# Shaping a nanobody against RnpM

A lysine stands out from an alanine-rich helical surface of the RNase P modulator RnpM from Adlercreutzia, offering a binder both a positive charge and a long hydrocarbon stem to lean on. Here a nanobody directed at that surface is altered through paired mutations, each pair made on the best design so far. All structures and binding effects are computed, not measured.

Target sequence: MPIQTNKRQRTCISCGATREKGGLFRIVRPAEGPVAFDGSGRRSGRGAYVCSGACLAAARKTRKLERALRCKVTDEDYDRVLRELALAEASEQNEE

Starting nanobody: EVQLVESGGGLVQAGGSLRLSCVASGITLSDEPLAWYRQPPGNERDWVATIVDDELYYADSVKGRFTVSRDNAKNTLYLQMNSLEPEDTATYYCWDYGNLIWGQGTLVTVSS

Here is the predicted structure of the unmutated complex.
């Protein structure tokens, strides 16, 4: 009998991949301040998830982040979040 | 109707090369963010490479061996695969992030 686990899953806004919590990077629209990378995954606000910097770069082109967060996302916001995500990727030494 | 059609797969020996094509119809690929994915037998679909404008992203497992390119005149995305390994055996799909469309896939089998 196969073991079934019903863990909380999230979907990448760019490629549609579904992963367990922690397998995707969260970007948040907080109540105050600009759109930000949410390293803890627990910040309050509307969230959106991406697999990687590649998926976020694609989301910038297709305006998926604006749609998912229902807010304006400036070029400066994208530059900052991409940089924060790259640091988080390096810090986790993830398998990419 | 928007369609992506992959081709160029086949049987190749380890160390060999193949060039995959993904031809689009109903859309113009020149401004689309695009990707290649692959699904090994019995496994989940894995990301291979992404192109956004002139920015190229590759999975670590294929860096230095695979190259993505785009020919706008032919509305075609390419994946040049060199130094193929048995672990590269998979059905390869192209993906259009903007239209959320997958192709039907083309099978690559790398024999040892």
């Amino acid at each position: 009998m196969p073991i079934q686990t019903n863990k909380r899953q999230r979907t990448c806004i760019s490629c549609g991949a579904t992963r367990e919590k922690g397998g995707l990077f969260r970007i948040v629209r907080p109540a105050e301040g600009p759109v930000a990378f949410d390293g803890s995954g627990r910040r309050s606000g509307r969230g959106a998830y991406v697999c990687s910097g590649a998926c976020l770069a694609a989301a910038r082109k297709t305006r998926k982040l604006e749609r998912a967060l229902r807010c304006k996302v400036t070029d400066e916001d994208y530059d900052r979040v991409l940089r924060e995500l790259a640091l988080a990727e390096a810090s986790e030494q993830n398998e990419e | 109707e928007v369609q992506l059609v992959e081709s160029g797969g086949g049987l190749v020996q380890a160390g060999g090369s193949l060039r995959l094509s993904c031809v689009a119809s109903g859309i113009t690929l020149s401004d689309e963010p695009l990707a290649w994915y692959r699904q090994p037998p019995g496994n989940e679909r894995d990301w291979v490479a992404t192109i956004v404008d002139d920015e190229l992203y590759y999975a670590d497992s294929v860096k230095g061996r695979f190259t993505v390119s785009r020919d706008n005149a032919k509305n075609t995305l390419y994946l040049q695969m060199n130094s193929l390994e048995p672990e590269d055996t998979a059905t390869y799909y192209c993906w259009d992030y903007g239209n959320l469309i997958w192709g039907q896939g083309t099978l690559v089998t790398v024999s040892s």

Numbering runs sequentially along each chain, not by an antibody scheme. The lysine is target K61, which forms a salt bridge with binder D53 in CDR2. Binder P33 in CDR1 rests against target A58, K61 and T62. The binder's framework W47 and CDR2 residues T50, V52 and Y57 together cover target A54, A57 and A58, while its CDR3 residue Y97 meets target S14, C15 and A58.

## Y57->G + G98->Y

The mutant Y57->G + G98->Y is predicted to bind far more weakly than the starting design, which is kept. No reliable binding pose emerges, so any explanation is an inference. Glycine removes the ring covering target A54 and A57, while tyrosine adds bulk in CDR3 where binder G98 only grazes target T62.

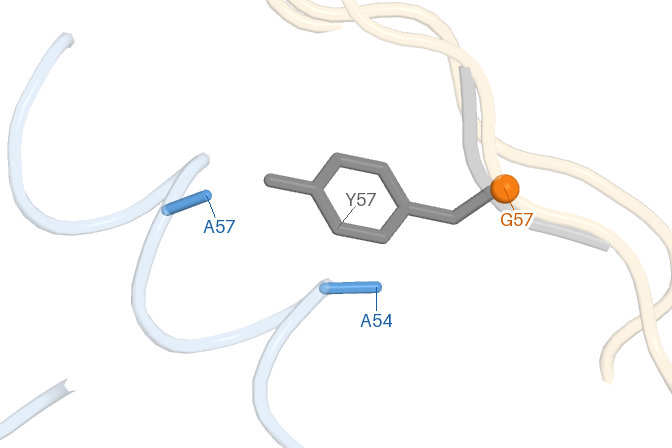
Binder Y57->G overlaid on the earlier pose, with the old side chain gray, the new residue orange and target A54 and A57 blue. Dashes in these pictures mark polar contacts in a single prediction; some don't hold up in repeat predictions, and the text doesn't count them.

## P33->L + L100->E

With P33->L + L100->E, predicted affinity is much lower, and the pair is dropped. The complex cannot be modelled confidently. Leucine may fit poorly where the compact, rigid proline meets the target helix. Glutamate adds a charge in CDR3, where binder L100 brushes target K64, but this mutant cannot separate the two effects.

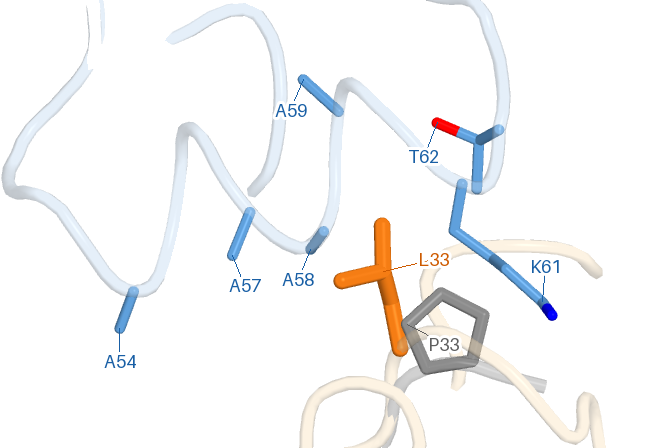
Binder P33->L on the earlier pose, near target A58, K61 and T62.

## Y57->F + N99->T

Y57->F + N99->T is expected to enhance affinity, and the mutant becomes the best design so far. Binder F57 keeps the tyrosine's contacts with target A54 and A57 and also reaches target G53. A ring without a hydroxyl plausibly suits this patch, where glycine and alanine offer no side-chain hydrogen bonds. Binder position 99 in CDR3 makes no lasting contact before or after, although an indirect contribution remains possible.

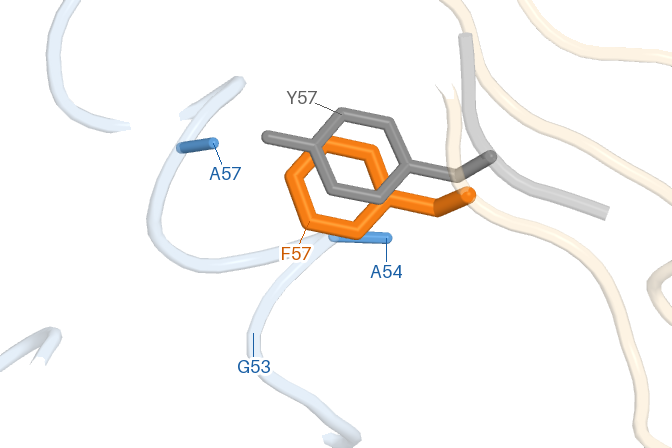
Binder Y57->F beside target G53, A54 and A57.

## V52->L + G98->V

Combining V52->L + G98->V is predicted to weaken binding greatly, so neither is retained. Binder V52 lies against target A57, A58 and K61 in the best design so far, but the mutant has no dependable pose. The longer leucine may crowd the helix, or valine may restrict a CDR3 backbone shape that glycine allows.

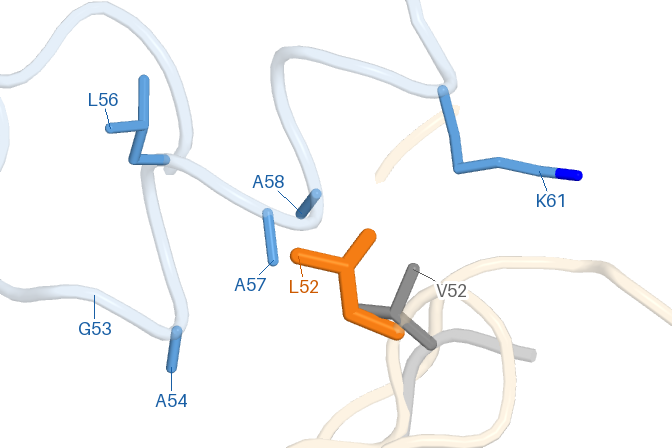
Binder V52->L on the earlier pose, facing target A57, A58 and K61.

## D53->Y + Y97->H

Predicted affinity is far lower for D53->Y + Y97->H, which is discarded. Its contacts are uncertain, but tyrosine cannot supply the negative charge that pairs with target K61. Histidine also offers a smaller, more polar ring where binder Y97 rests on target S14 and A58. Either change could be costly.

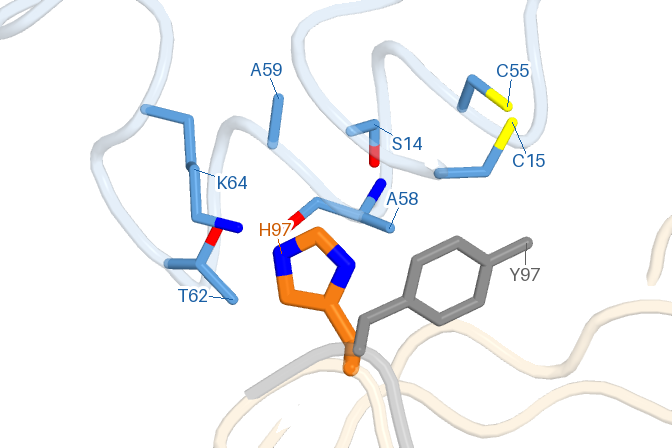
Binder Y97->H on the earlier pose, near target S14, C15 and A58.

## Y97->F + L100->Y

The Y97->F + L100->Y mutant is predicted to bind much more weakly and is set aside. Phenylalanine preserves the ring that meets target S14 and A58, removing only its hydroxyl, while tyrosine enlarges the binder residue beside target K64. Without a trustworthy pose, the contacts do not explain so large a loss.

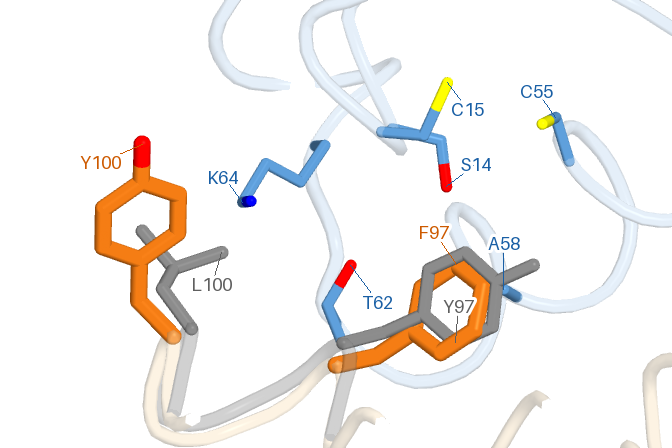
Binder Y97->F + L100->Y on the earlier pose, with target S14, A58 and K64.

## T50->S + G98->Y

T50->S + G98->Y is expected to reduce affinity sharply and is not carried forward. No convincing complex forms in the prediction. Serine removes a methyl group from the residue touching target A54. Binder G98 has now been enlarged in three unfavorable mutants, suggesting limited room or a need for flexibility near target T62, though always alongside another mutation.

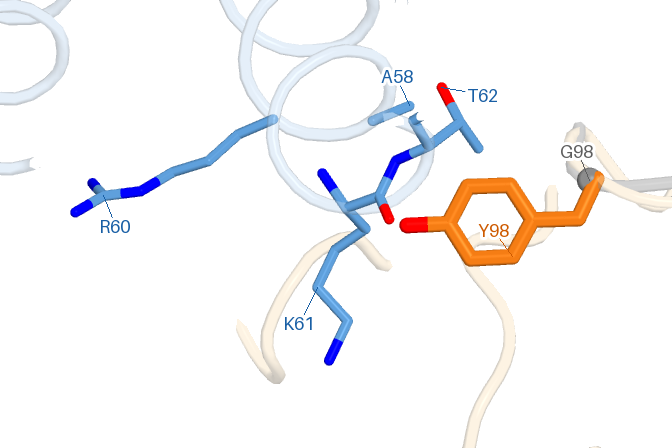
Binder G98->Y on the earlier pose, near target K61 and T62.

## L29->V + L100->E

The pair L29->V + L100->E is predicted to strengthen binding, and both join F57 and T99 in the best design so far. Where leucine only skims target K64, binder E100 forms a salt bridge. Hydrogen bonds also appear elsewhere, from binder E55 in CDR2 to target Y78 and from the backbone of binder Y97 to target K64.

Binder position 29 in CDR1 has no persistent contact in either form, so charge pairing is the likelier cause, although it is not isolated. The earlier loss with P33->L + L100->E now points toward the proline replacement: a useful mutation can be hidden by its partner.

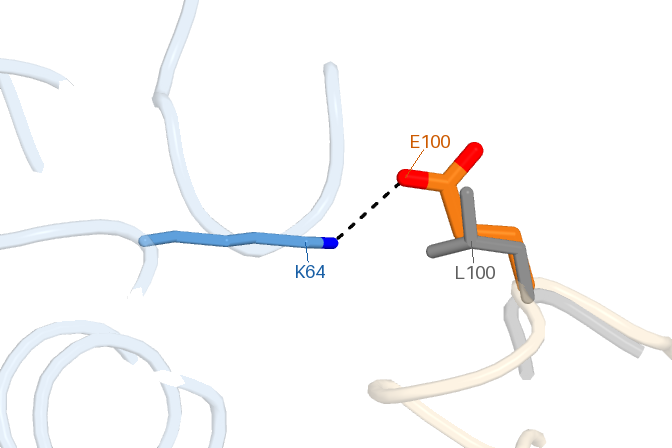
Binder L100->E beside target K64.

## D53->H + Y97->F

For D53->H + Y97->F, predicted affinity is far lower than for the updated design, which stays in place. The mutant's placement is unresolved. Histidine is a poor electrostatic substitute for aspartate opposite target K61, so loss of that salt bridge is a reasonable suspect, perhaps compounded by the missing hydroxyl at binder position 97.

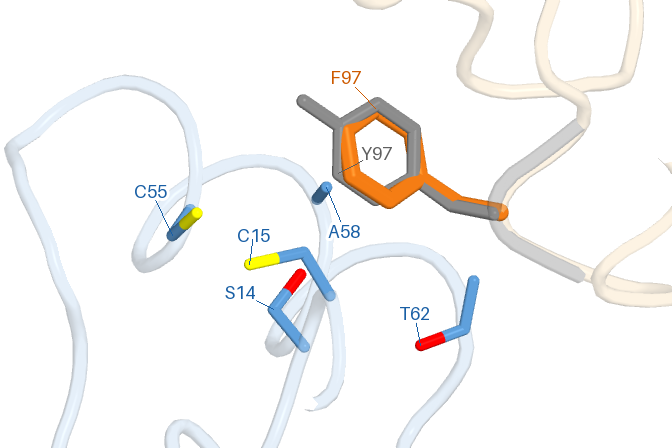
Binder Y97->F on the earlier pose, near target S14, C15 and A58.

## D53->W + Y97->S

Introducing D53->W + Y97->S is predicted to weaken binding severely, and the mutant is rejected. No pose is reliable enough to inspect. Tryptophan puts neutral bulk in place of the charged partner of target K61, while serine is probably too small to cover target S14 and A58.

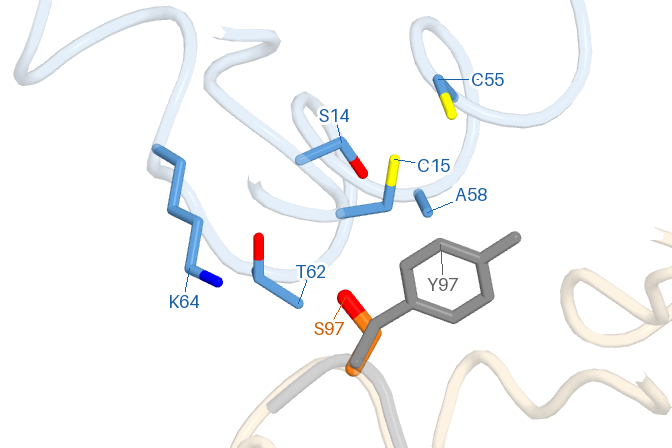
Binder Y97->S on the earlier pose, with target S14, A58 and K64.

## E55->Y + Y97->F

The mutant E55->Y + Y97->F is predicted to bind more weakly and is not kept. The hydrogen bond from binder E55 to target Y78 disappears, and the new tyrosine finds no stable contact. Binder F97 still meets target S14 and A58, adds target C15 and retains the backbone hydrogen bond to target K64. The lost bond to Y78 is the visible cost, but removing the hydroxyl may matter too.

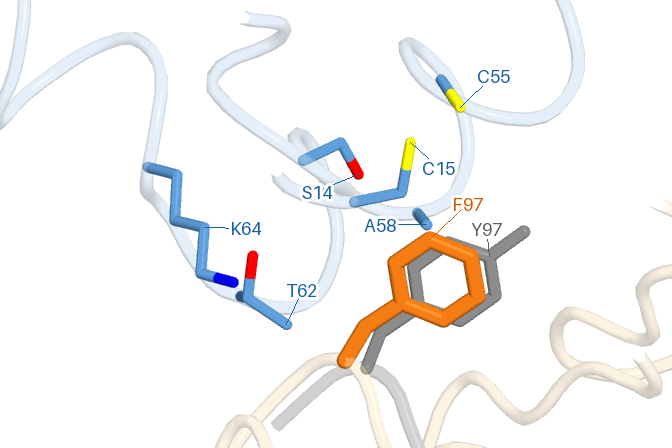
Binder Y97->F among target S14, C15, A58 and K64.

## F57->Y + Y97->F

F57->Y + Y97->F is expected to reduce affinity, leaving the best design so far unchanged. Restoring binder Y57 gives up the contact with target G53, and binder E55, although unmutated, loses its hydrogen bond to target Y78. Binder F97 again adds target C15, which apparently does not compensate. Mutations can thus disturb contacts beyond their own positions.

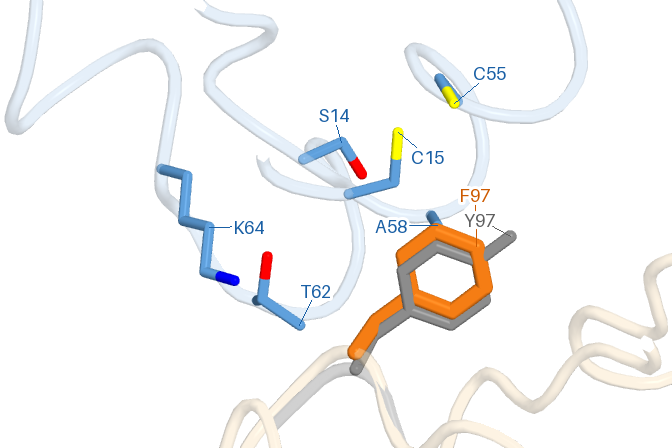
Binder Y97->F with target S14, C15, A58 and K64.

## P33->G + W95->D

Predicted affinity is much lower with P33->G + W95->D, so both are dropped. The binding geometry is uncertain. Glycine removes proline's rigidity and its surface against target A58, K61 and T62. Binder W95 in CDR3 has only a glancing contact with target C15, but exchanging its large ring for a charge could unsettle the loop.

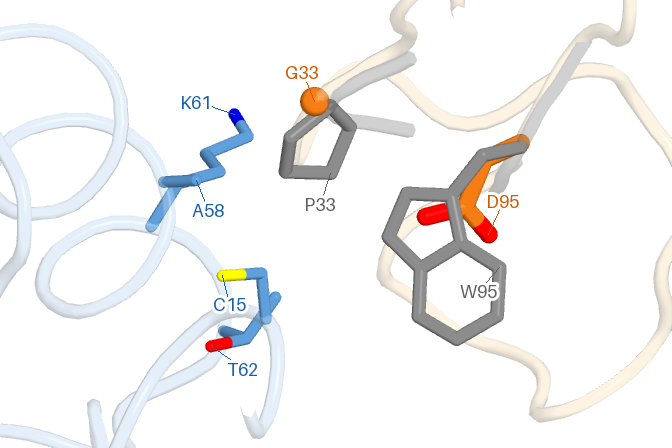
Binder P33->G + W95->D on the earlier pose, with target C15, A58, K61 and T62.

## D31->T + V52->L

A nanobody carrying D31->T + V52->L is predicted to bind far more weakly and goes no further. It cannot be placed with confidence. Threonine removes a CDR1 negative charge at the fringe of target K61. Leucine at binder position 52 accompanies a large loss for the second time, consistent with a space better sized for valine.

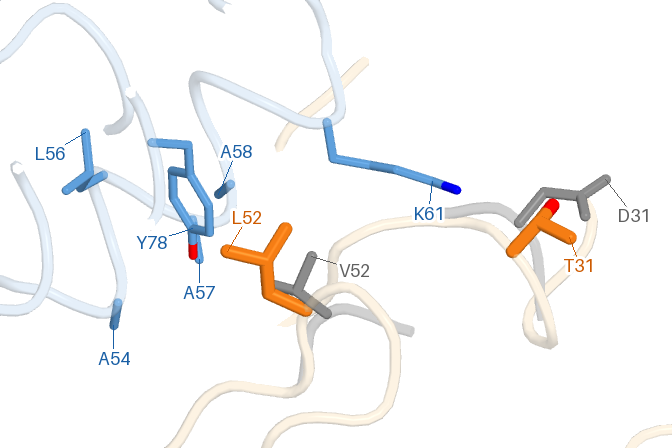
Binder D31->T + V52->L on the earlier pose, near target A57, A58 and K61.

## P33->I + T50->M

Together, P33->I + T50->M are expected to reduce affinity greatly, and neither is adopted. Both enlarge residues already touching the helix, binder P33 at target A58, K61 and T62, and binder T50 at target A54. Crowding is plausible, though there is no credible pose to confirm it.

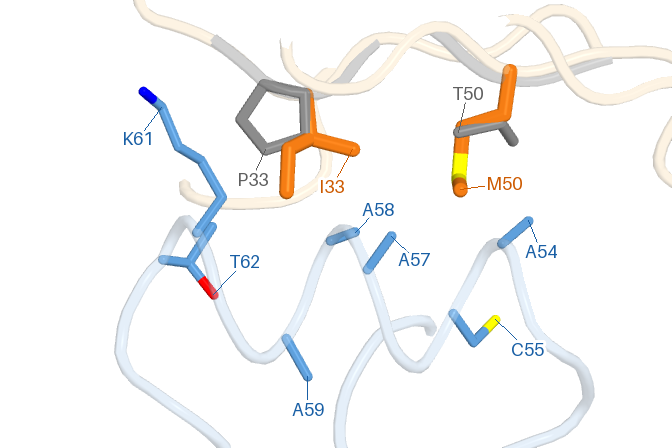
Binder P33->I + T50->M on the earlier pose, along target A54, A58, K61 and T62.

## P33->L + Y97->W

With P33->L + Y97->W, predicted affinity is far lower, and the pair is discarded. The new arrangement is unclear, but both original residues touch target A58, so larger replacements may compete for space. Every proline replacement, smaller or larger, has accompanied a large loss, suggesting that its particular shape matters.

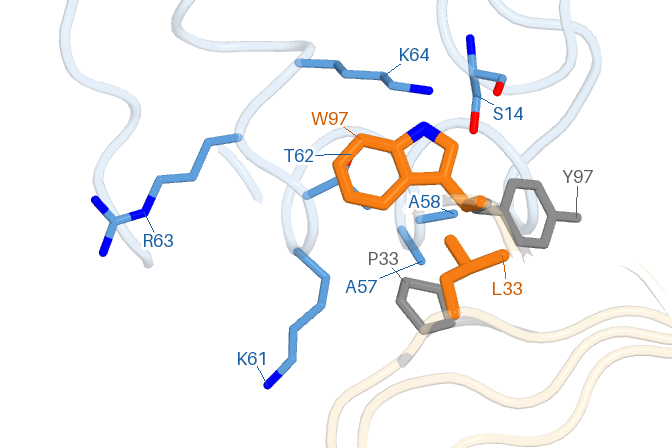
Binder P33->L + Y97->W on the earlier pose, around target S14, A58, K61 and T62.

## W95->L + Y97->H

W95->L + Y97->H is predicted to weaken binding drastically and is not retained. The mutant yields no well-defined complex. Shrinking both aromatic residues may leave CDR3 with too little surface against target S14, C15 and A58, or with less internal support.

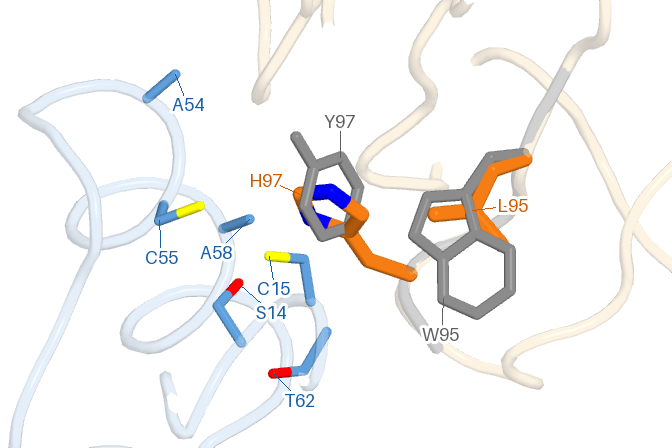
Binder W95->L + Y97->H on the earlier pose, beside target S14, C15 and A58.

## E55->Y + F57->L

The E55->Y + F57->L mutant is predicted to bind much more weakly and is set aside. Its pose is in doubt. It replaces the glutamate that hydrogen-bonds to target Y78, and branched leucine may cover target G53, A54 and A57 less evenly than a flat ring does.

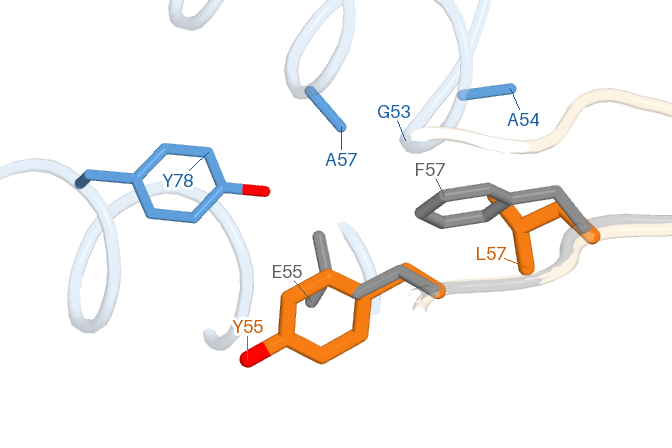
Binder E55->Y + F57->L on the earlier pose, with target G53, A54, A57 and Y78.

## L29->V + Y57->F + N99->T + L100->E

The best design overall carries L29->V + Y57->F + N99->T + L100->E. It is predicted to bind far more tightly than the starting nanobody, with moderate confidence in the modelled interface.

Final nanobody: EVQLVESGGGLVQAGGSLRLSCVASGITVSDEPLAWYRQPPGNERDWVATIVDDELFYADSVKGRFTVSRDNAKNTLYLQMNSLEPEDTATYYCWDYGTEIWGQGTLVTVSS

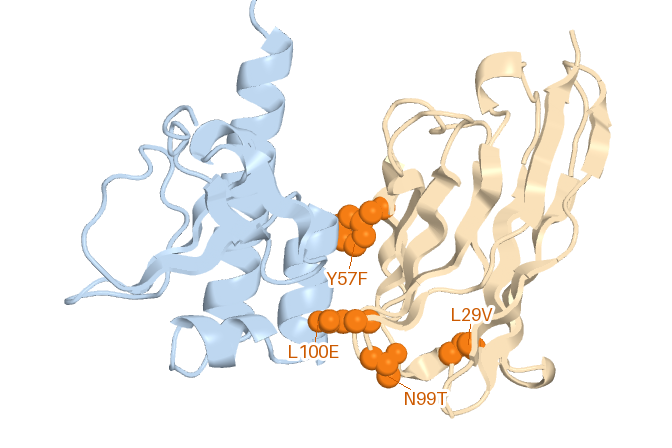
The final complex, with the target pale blue, the binder pale orange and side chains that differ from the start as orange spheres.

## What RnpM wants from a binder

The predictions favor a close fit over the target's small helical residues. On the binder, this means compact P33, T50 and V52, support from W47, and a nonpolar F57 ring across target G53, A54 and A57. Binder Y97 spans target S14 and A58, and no mutant replacing it improves predicted affinity.

Around this core, the predictions favor acidic side chains: binder D53 opposite target K61, binder E100 opposite target K64, and binder E55 hydrogen-bonded to target Y78.

They disfavor replacing binder P33, resizing T50, enlarging V52 or G98, shrinking the aromatics at 57, 95 and 97 to small or non-aromatic side chains, and exchanging D53 or E55 for rings. Because every mutation comes with a partner, these preferences are inferences from pairs. Together they point to a snug, largely nonpolar center bordered by well-placed negative charges.